The starting design was an antibody Fv modelled against EIIA 2, a component of the phosphoenolpyruvate-dependent sugar phosphotransferase system of Streptococcus.

The target sequence: MKNKLFKVYANKEFQNQTEVYDFLAKKISLDKAEQEVIIQRFVNREQIGSIQISEKVIMPHVVASGYGNHIFLIRPKIPISNWSTQIGDVSIIIVIIFEENVSSEIKSRLNNLIKNLMNPEFITLLKKESQNNLINKLNEL

The starting Fv: VH: EVQLQESGPSLVKPSQTLSLTCSVTGDSITNVLSNWIRKFPGNKLEYMGYIYIAGVTDYSPSLKSRISITRDTSKNQHYLQLNSVTSEDTATYYCASDKEASLINFAYWGQGTTLTVSS VL: DIVMTQSHKFMSTSVGHRVSITCKASQDVGNRVAWYQQKPGQSPKLLIYWASTRATGVPDRFTGSGSGTDFTLTISNVQSEDLADYFCQQFSFGPITFGGGTKLEIK

Backbone model:
């Protein structure tokens, strides 16, 4: 059974958006040229419209071929200040990068995540739970 | 600028299937929520459902047995299908999308298309 | 389902006056409320989201307030073009639900 879809990074230190996107790109690809493409895709996504889904919670999301299917939950040790001109403090980052065509199983797990993100109790869980409990909870999706 | 436009029939008979198209220009639908909302005679709005990244969908529970939302990202269109319609499905149908502030607000709306279900 | 109640279906005012349109949620929805304006013959337009954040291009005479269950859209210095139906919407718990609307008439 593949449980690579969800990766959780609690208690990491990040100063700003650039450090977060650099980190993600390195987790997705070892090739520096690909890392720059991935970073640019997330930067461009924010120019299209807001990625904020709740107070201090953002969801950068893109479709990009050749990088696999990934969902990252990042909870910085200290909330990131001044993420962008439109978004202030950030305490939870839910990153989605998907291939254009994904299996029905992966679609179902993403849909379950999105429905849970609408629930304030689930947002509270993301902010408070341990990394291991978060991984278990996300894998139940 | 993002623009949405609904198209489809204005009249459908009871028990038939309603099919509507939302055509989007000015931005890609690939990474945004694509929504359907309807407004009944008497001014009541009802959220119907969405299609989103990777083709994931969710539907209002009252419609779940009869509704399907699909999309074609190469044509930048998304589609509403509602099976087994009755006169209670007579409404103005809107497609809408979110460009600002979260998953579930509707910054962009089509002009609406009025559908009458009549025997 | 969360019921969004707009207790006044109709309100009447004059140009230059101030009006407040209320919306009550059947349970705590935090700040996950939006307000829409629908002028005659037009599609709905997003005015306010997250209870108090003004959408791009919306005049600052439109303000939103409230949290939890009680929400208010206030229009200061009402203009003749503000003749419209106004709807609240919650997006905290599925399914998404709208208020029944308040029609604002300008004398």

We had no binding measurements; every structure and effect came from a prediction model. Heavy and light chain residues are marked H: and L:, target residues have no prefix, and numbering runs sequentially along each chain.

The heavy chain made most of the contacts. CDR-H1 lay along the target strand from H61 to V63, and CDR-H2 reached from there to F98 and the helical face carrying K107, N111 and K115. CDR-H3 formed backbone hydrogen bonds with S50 and Q52, on a loop that L:W50 also leaned against. Each round was compared with the best design so far, the reference.

In round 1, H:V56S+H:A101H was predicted to reduce affinity. H:V56 had rested against K107, L110 and N111, while H:A101 grazed S50 and Q52. The new complex could not be placed with confidence. Serine gives up nonpolar surface and histidine adds bulk, and either could have been responsible.

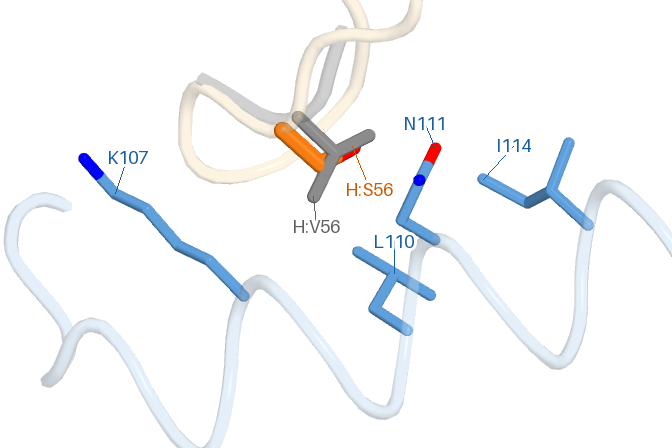
H:V56S beside K107, L110, N111 and I114, with the old side chain gray, the new one orange and the target's residues blue. Here and below, any dashes link polar atoms that lie close in one sampled model; only those that persist from model to model count as bonds in the text.

With L:R32D in round 2, predicted binding came out much weaker. The arginine had only brushed I53, S54, L117 and M118, yet the aspartate version had no reliable pose. Those light contacts hardly explained the loss, though arginine's reach or charge may have mattered.

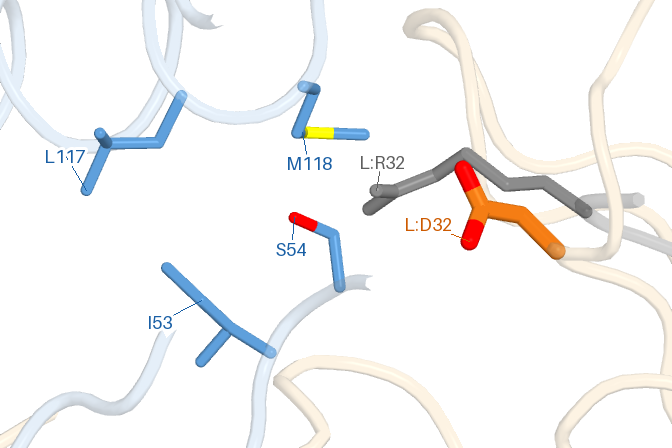
L:R32D with target residues I53, S54, L117 and M118.

When H:Y50I+H:S102T was introduced in round 3, modelled binding was greatly weakened. H:Y50 had hydrogen-bonded to N111 and lain against M118, and H:S102 had paired backbones with Q52. No dependable pose emerged. Isoleucine lacks tyrosine's hydroxyl, and threonine adds a branch beside the backbone, but their effects could not be separated.

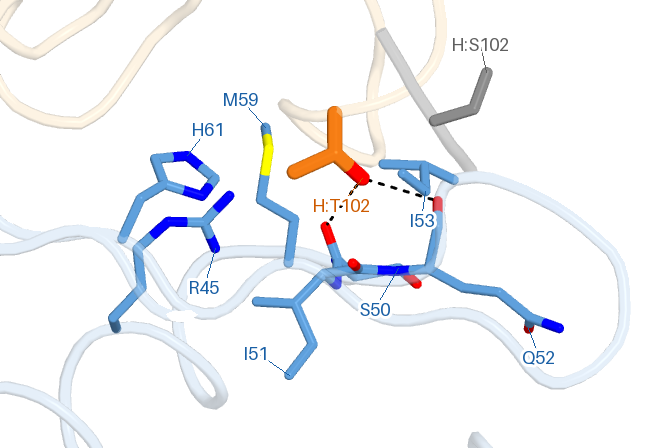
H:S102T among R45, S50 to I53, M59 and H61.

Round 4 examined L:R32V+L:W50S, which diminished predicted binding. The tryptophan had covered Q52, I53 and S54, with the arginine at the edge of that patch. Neither replacement kept a steady hold on the target, presumably because both were too short.

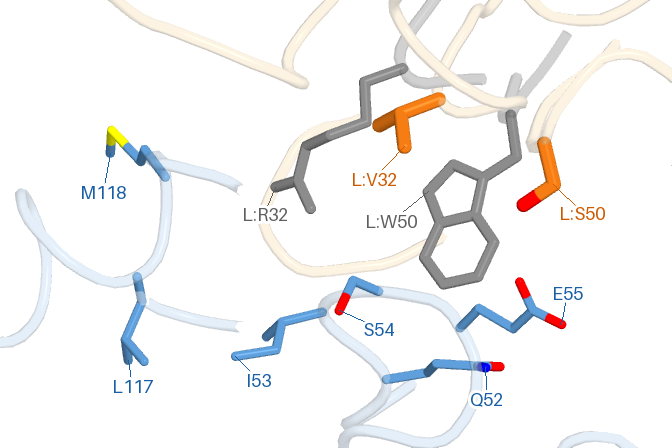
L:R32V+L:W50S near Q52 to E55, L117 and M118.

With H:A54Y installed in round 5, the Fv was expected to be a far inferior binder. Alanine had sat against F98, and with tyrosine the model found no convincing arrangement. A large, rigid ring may have fitted that space poorly.

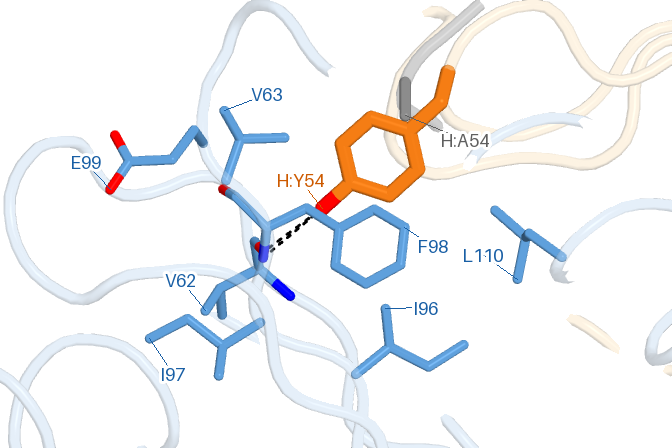
H:A54Y beside V62, V63, I96 to E99 and L110.

In round 6, H:A54L+H:S102A shifted predicted binding favorably and became the reference. Where alanine had touched only F98, leucine reached V63, F98, E100 and L110, and its backbone hydrogen-bonded to K107. H:A102 kept the bond to Q52, which needs no serine hydroxyl. Meanwhile H:I53 lost touch with V62, and H:V56 with L110. Better filling of a largely hydrophobic pocket was a plausible explanation, although neither substitution was tested alone.

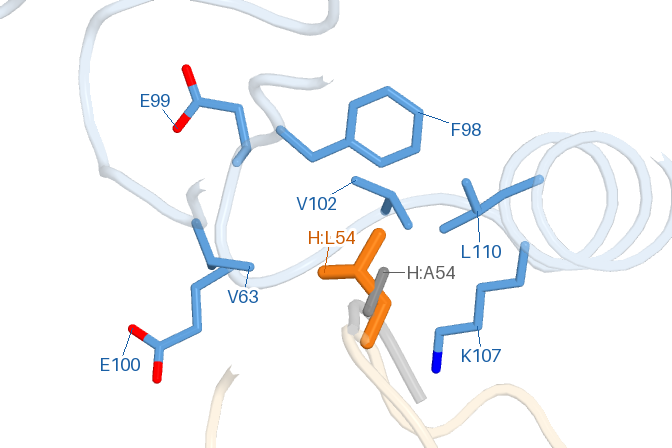
H:A54L among V63, F98, E99, E100, V102, K107 and L110.

Round 7's H:L103I+L:S92R was predicted to reduce affinity sharply. In the reference, H:L103 touched both I53 and M118; isoleucine kept only I53. L:R92 lay against P120 as serine had, but L:R32 lost a hydrogen bond it had by then formed to the M118 backbone. A looser grip around M118, from either substitution, may have been the cost.

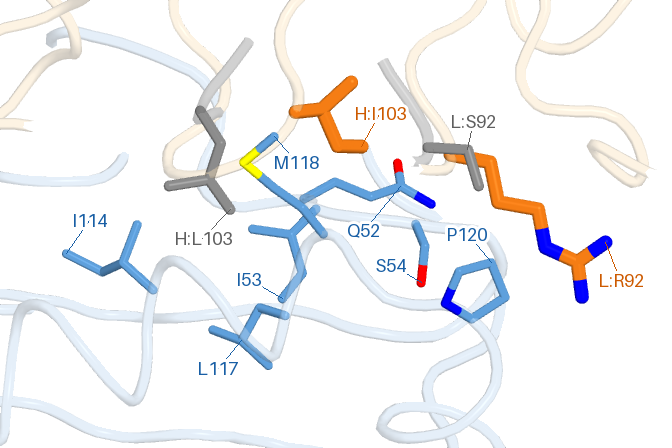
H:L103I+L:S92R with Q52 to S54, I114, L117, M118 and P120.

With H:Y52T+H:L103V in round 8, computed binding came out far weaker. H:Y52 had nestled against M59 and I114 while hydrogen-bonding to H61, and H:L103 had spanned I53 and M118. The variant's pose was too uncertain to read, but both replacements were shorter and probably could not cover those distances.

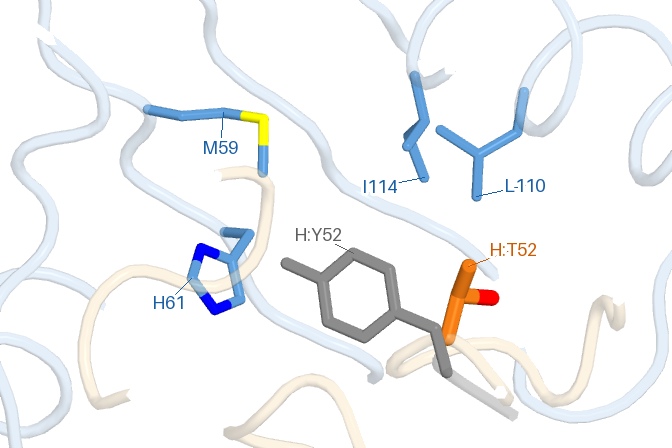
H:Y52T facing M59, H61, L110 and I114.

When H:L54F was introduced in round 9, predicted binding was severely weakened. The ring kept V63 and L110 and picked up H61 and I96, but gave up F98, E100 and the backbone bond to K107. Hydrogen bonds from H:N31 to H61 and from L:R32 to M118 also vanished. Phenylalanine is hydrophobic too, so shape seemed to be the problem.

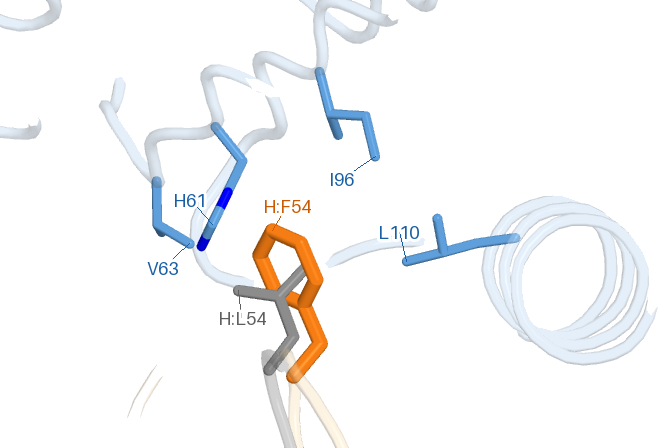
H:L54F near H61, V63, I96 and L110, with the old binder laid onto the new pose.

Round 10 examined H:A101Q, and modelled binding was diminished by it. Like alanine, glutamine merely skimmed S50 and Q52, now along with I53, while L:R32 lost a hydrogen bond to S54. The longer side chain gained no firm contact and may have nudged the loop.

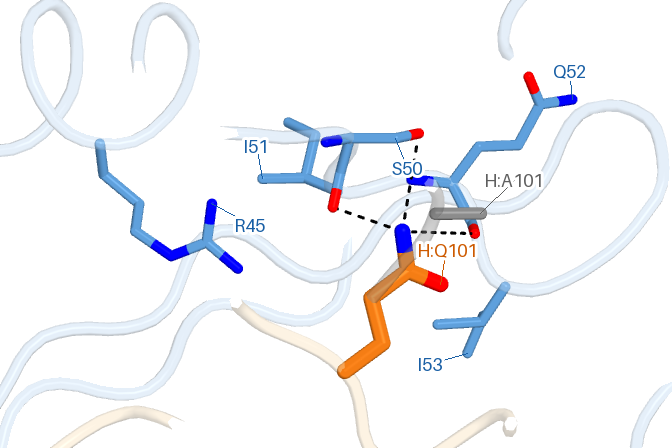
H:A101Q beside R45 and S50 to I53, with the old binder laid onto the new pose.

With H:I53L+H:L54Y installed in round 11, the Fv was predicted to be a much poorer binder. H:I53 had contacted H61, V63 and L110, whereas leucine kept only H61. H:Y54 touched V63, F98, V102 and K107 and hydrogen-bonded to the E99 backbone, but lost E100, L110 and the backbone bond to K107. Although H:N31 gained contact with H61, H:K99 and H:E100 both lost their bonds to S50. This was consistent with a ring at H:54 unsettling the wider interface, though H:I53L may have contributed.

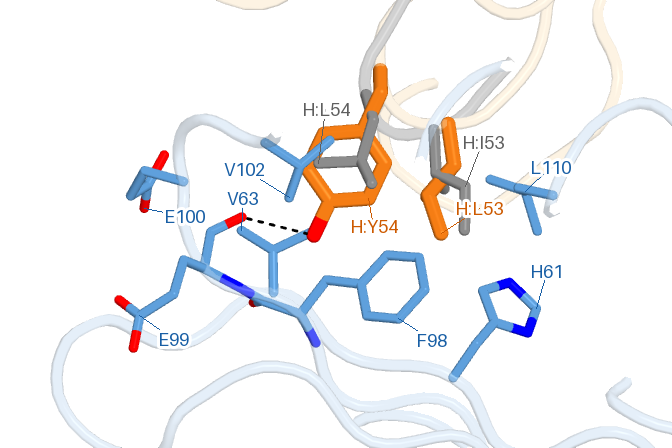
H:I53L+H:L54Y among H61, V63, F98 to E100, V102 and L110.

In round 12, H:V56I moved predicted binding in a favorable direction and was carried forward. Isoleucine kept valine's contacts with K107 and N111 and recovered L110, which had slipped away in round 6. The extra carbon apparently closed a small hydrophobic gap while preserving valine's branching.

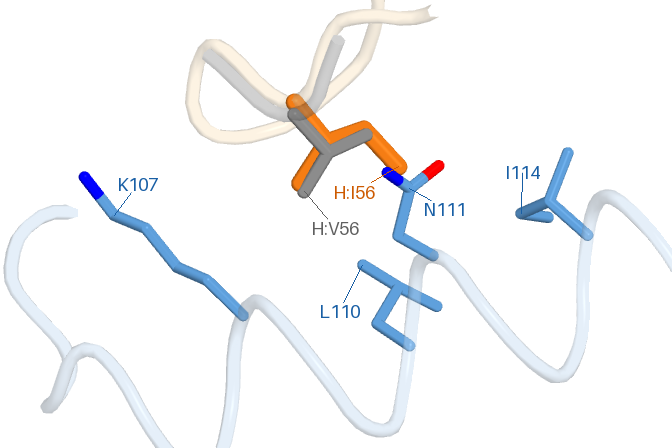
H:V56I against K107, L110, N111 and I114.

Round 13's H:D58F+H:A102R was predicted to lower affinity substantially. Phenylalanine still touched K115 but could not form aspartate's salt bridge. H:A102 had been resting on I51 and pairing backbones with Q52, whereas arginine only grazed Q52 and I53. H:Y52 also came away from M59 and H61. Lost charge pairing and crowding at the loop were both plausible causes.

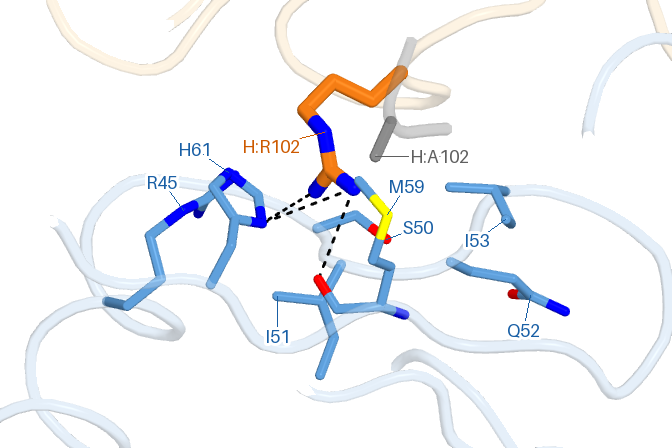
H:A102R among R45, S50 to I53, M59 and H61.

With H:Y52I+H:I56L in round 14, modelled binding came out much weaker. H:I52 retained I114 but lost M59 and H61, hydrogen bond included. H:L56 touched the same residues as isoleucine had, and H:I53 gained H61, yet the backbone bonds from H:L54 to K107 and H:T57 to N111 disappeared. The missing tyrosine looked the likelier cause, but different branching at H:56 could also have shifted the loop.

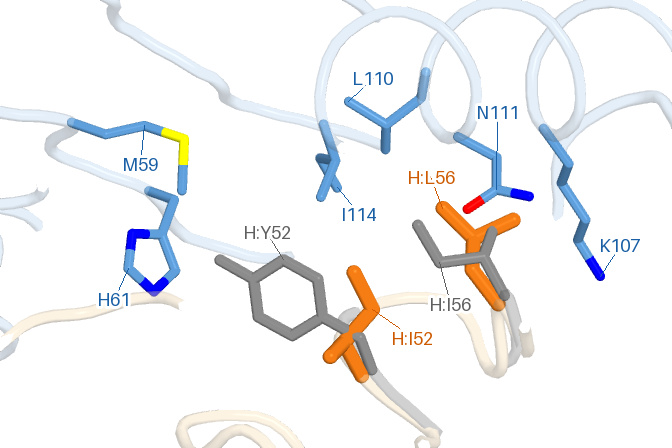
H:Y52I+H:I56L with M59, H61, K107, L110, N111 and I114.

When H:E100G was introduced in round 15, predicted binding was weakened. Glutamate had only brushed S50, and glycine was similarly marginal near R45 and S50. The changes lay elsewhere: H:A101 bonded to the S50 backbone and took over I51 from H:A102, while H:I53 lost V63 and H:L54 lost L110. Glycine's flexibility may have let CDR-H3 settle differently, at the expense of CDR-H2 packing.

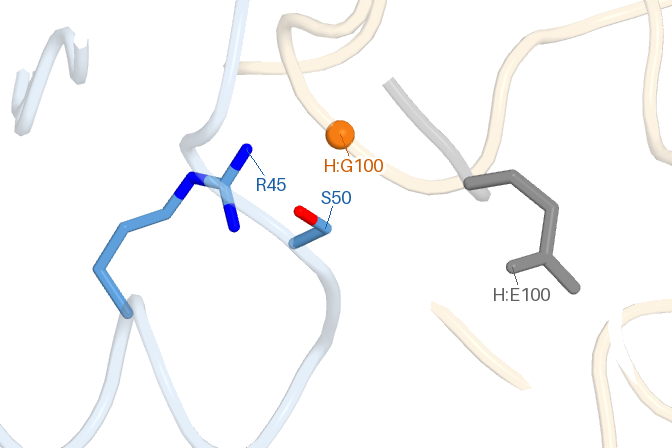
H:E100G near R45 and S50, with the old binder laid onto the new pose.

Round 16 examined L:F91T+L:G94L, which enhanced predicted binding and became the reference. Position L:91 stayed in faint contact with M118. Glycine at L:94 had made no lasting contact, but leucine lay against K115 and M118, whose long carbon chains suit a nonpolar partner. That packing probably outweighed the loss of L:R32's hydrogen bond to S54, though the threonine's share remained unknown.

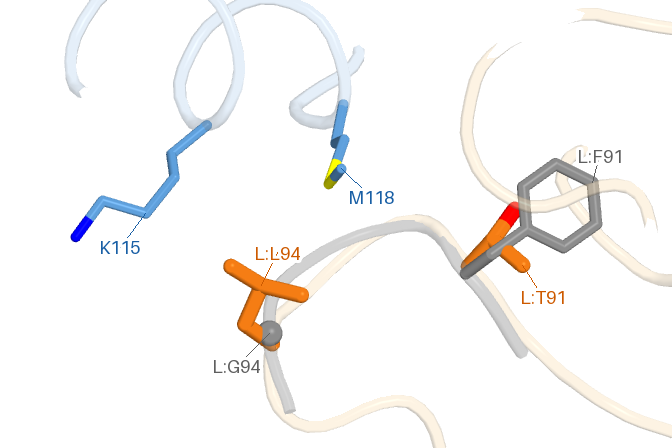
L:F91T+L:G94L beside K115 and M118.

With H:Y52N+H:I53V installed in round 17, the Fv was expected to be a far inferior binder. Asparagine lost tyrosine's hold on M59 and H61 and scarcely reached I114. Valine only skimmed H61 and V63, where isoleucine had pressed on V63 and L110. H:N31 gained I48 but lost its backbone bond to H61, and H:L54 lost E100 and its bond to K107. Shrinking both neighbours probably left the centre of the interface underfilled.

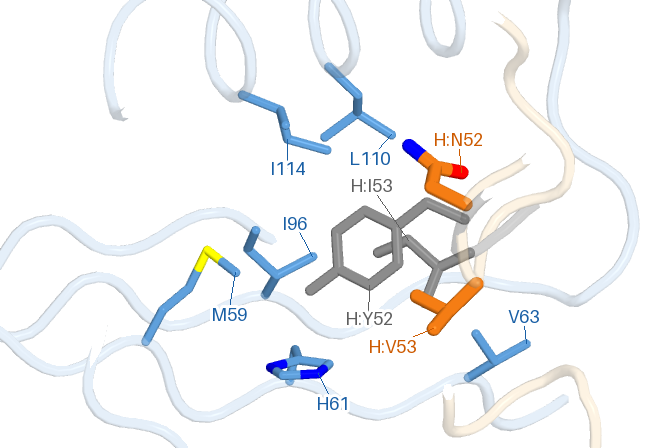
H:Y52N+H:I53V among M59, H61, V63, I96, L110 and I114.

The best design overall was therefore that of round 16, carrying H:A54L+H:V56I+H:S102A+L:F91T+L:G94L. It had a confidently modelled interface and was predicted to bind far better than the starting Fv.

Its sequence: VH: EVQLQESGPSLVKPSQTLSLTCSVTGDSITNVLSNWIRKFPGNKLEYMGYIYILGITDYSPSLKSRISITRDTSKNQHYLQLNSVTSEDTATYYCASDKEAALINFAYWGQGTTLTVSS VL: DIVMTQSHKFMSTSVGHRVSITCKASQDVGNRVAWYQQKPGQSPKLLIYWASTRATGVPDRFTGSGSGTDFTLTISNVQSEDLADYFCQQTSFLPITFGGGTKLEIK

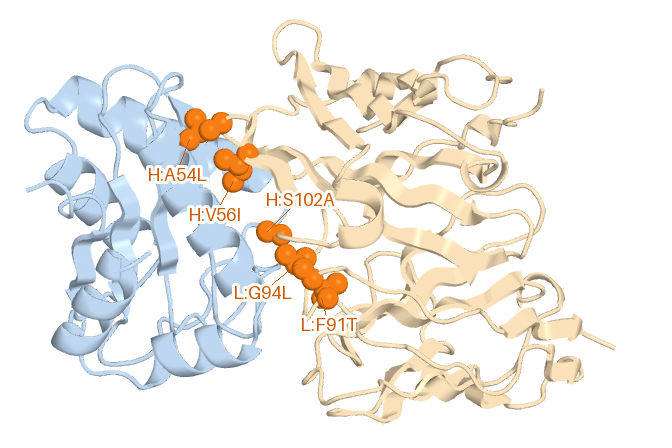
The whole final complex, with the target pale blue, the binder pale orange and the side chains that differ from the start as orange spheres.

So what did this target want? The predictions favored closely fitted aliphatic side chains in CDR-H2: isoleucine at H:53 against V63 and L110, leucine at H:54 beside F98, and isoleucine at H:56 against the helix. They also favored tyrosine at H:52, spanning M59, H61 and I114, although its replacements always came with another substitution.

Around that core, the preferred designs kept hydrogen bonds from H:N31 to H61 and V63 and from H:Y50 to N111, along with the H:D58 salt bridge to K115. CDR-H3 held S50 and Q52 through its backbone, with small residues at H:101 and H:102, while leucine at H:103 and L:W50 covered I53. Near M118, the predictions favored arginine at L:32 and, paired with L:T91, leucine at L:94.

They argued against aromatic rings at H:54, larger side chains at H:101 and glycine at H:100, and against an acid at L:32. With less certainty, they also discouraged bulk at H:102, shorter or differently branched residues at H:52, H:53 and H:103, and giving up the charge at H:58.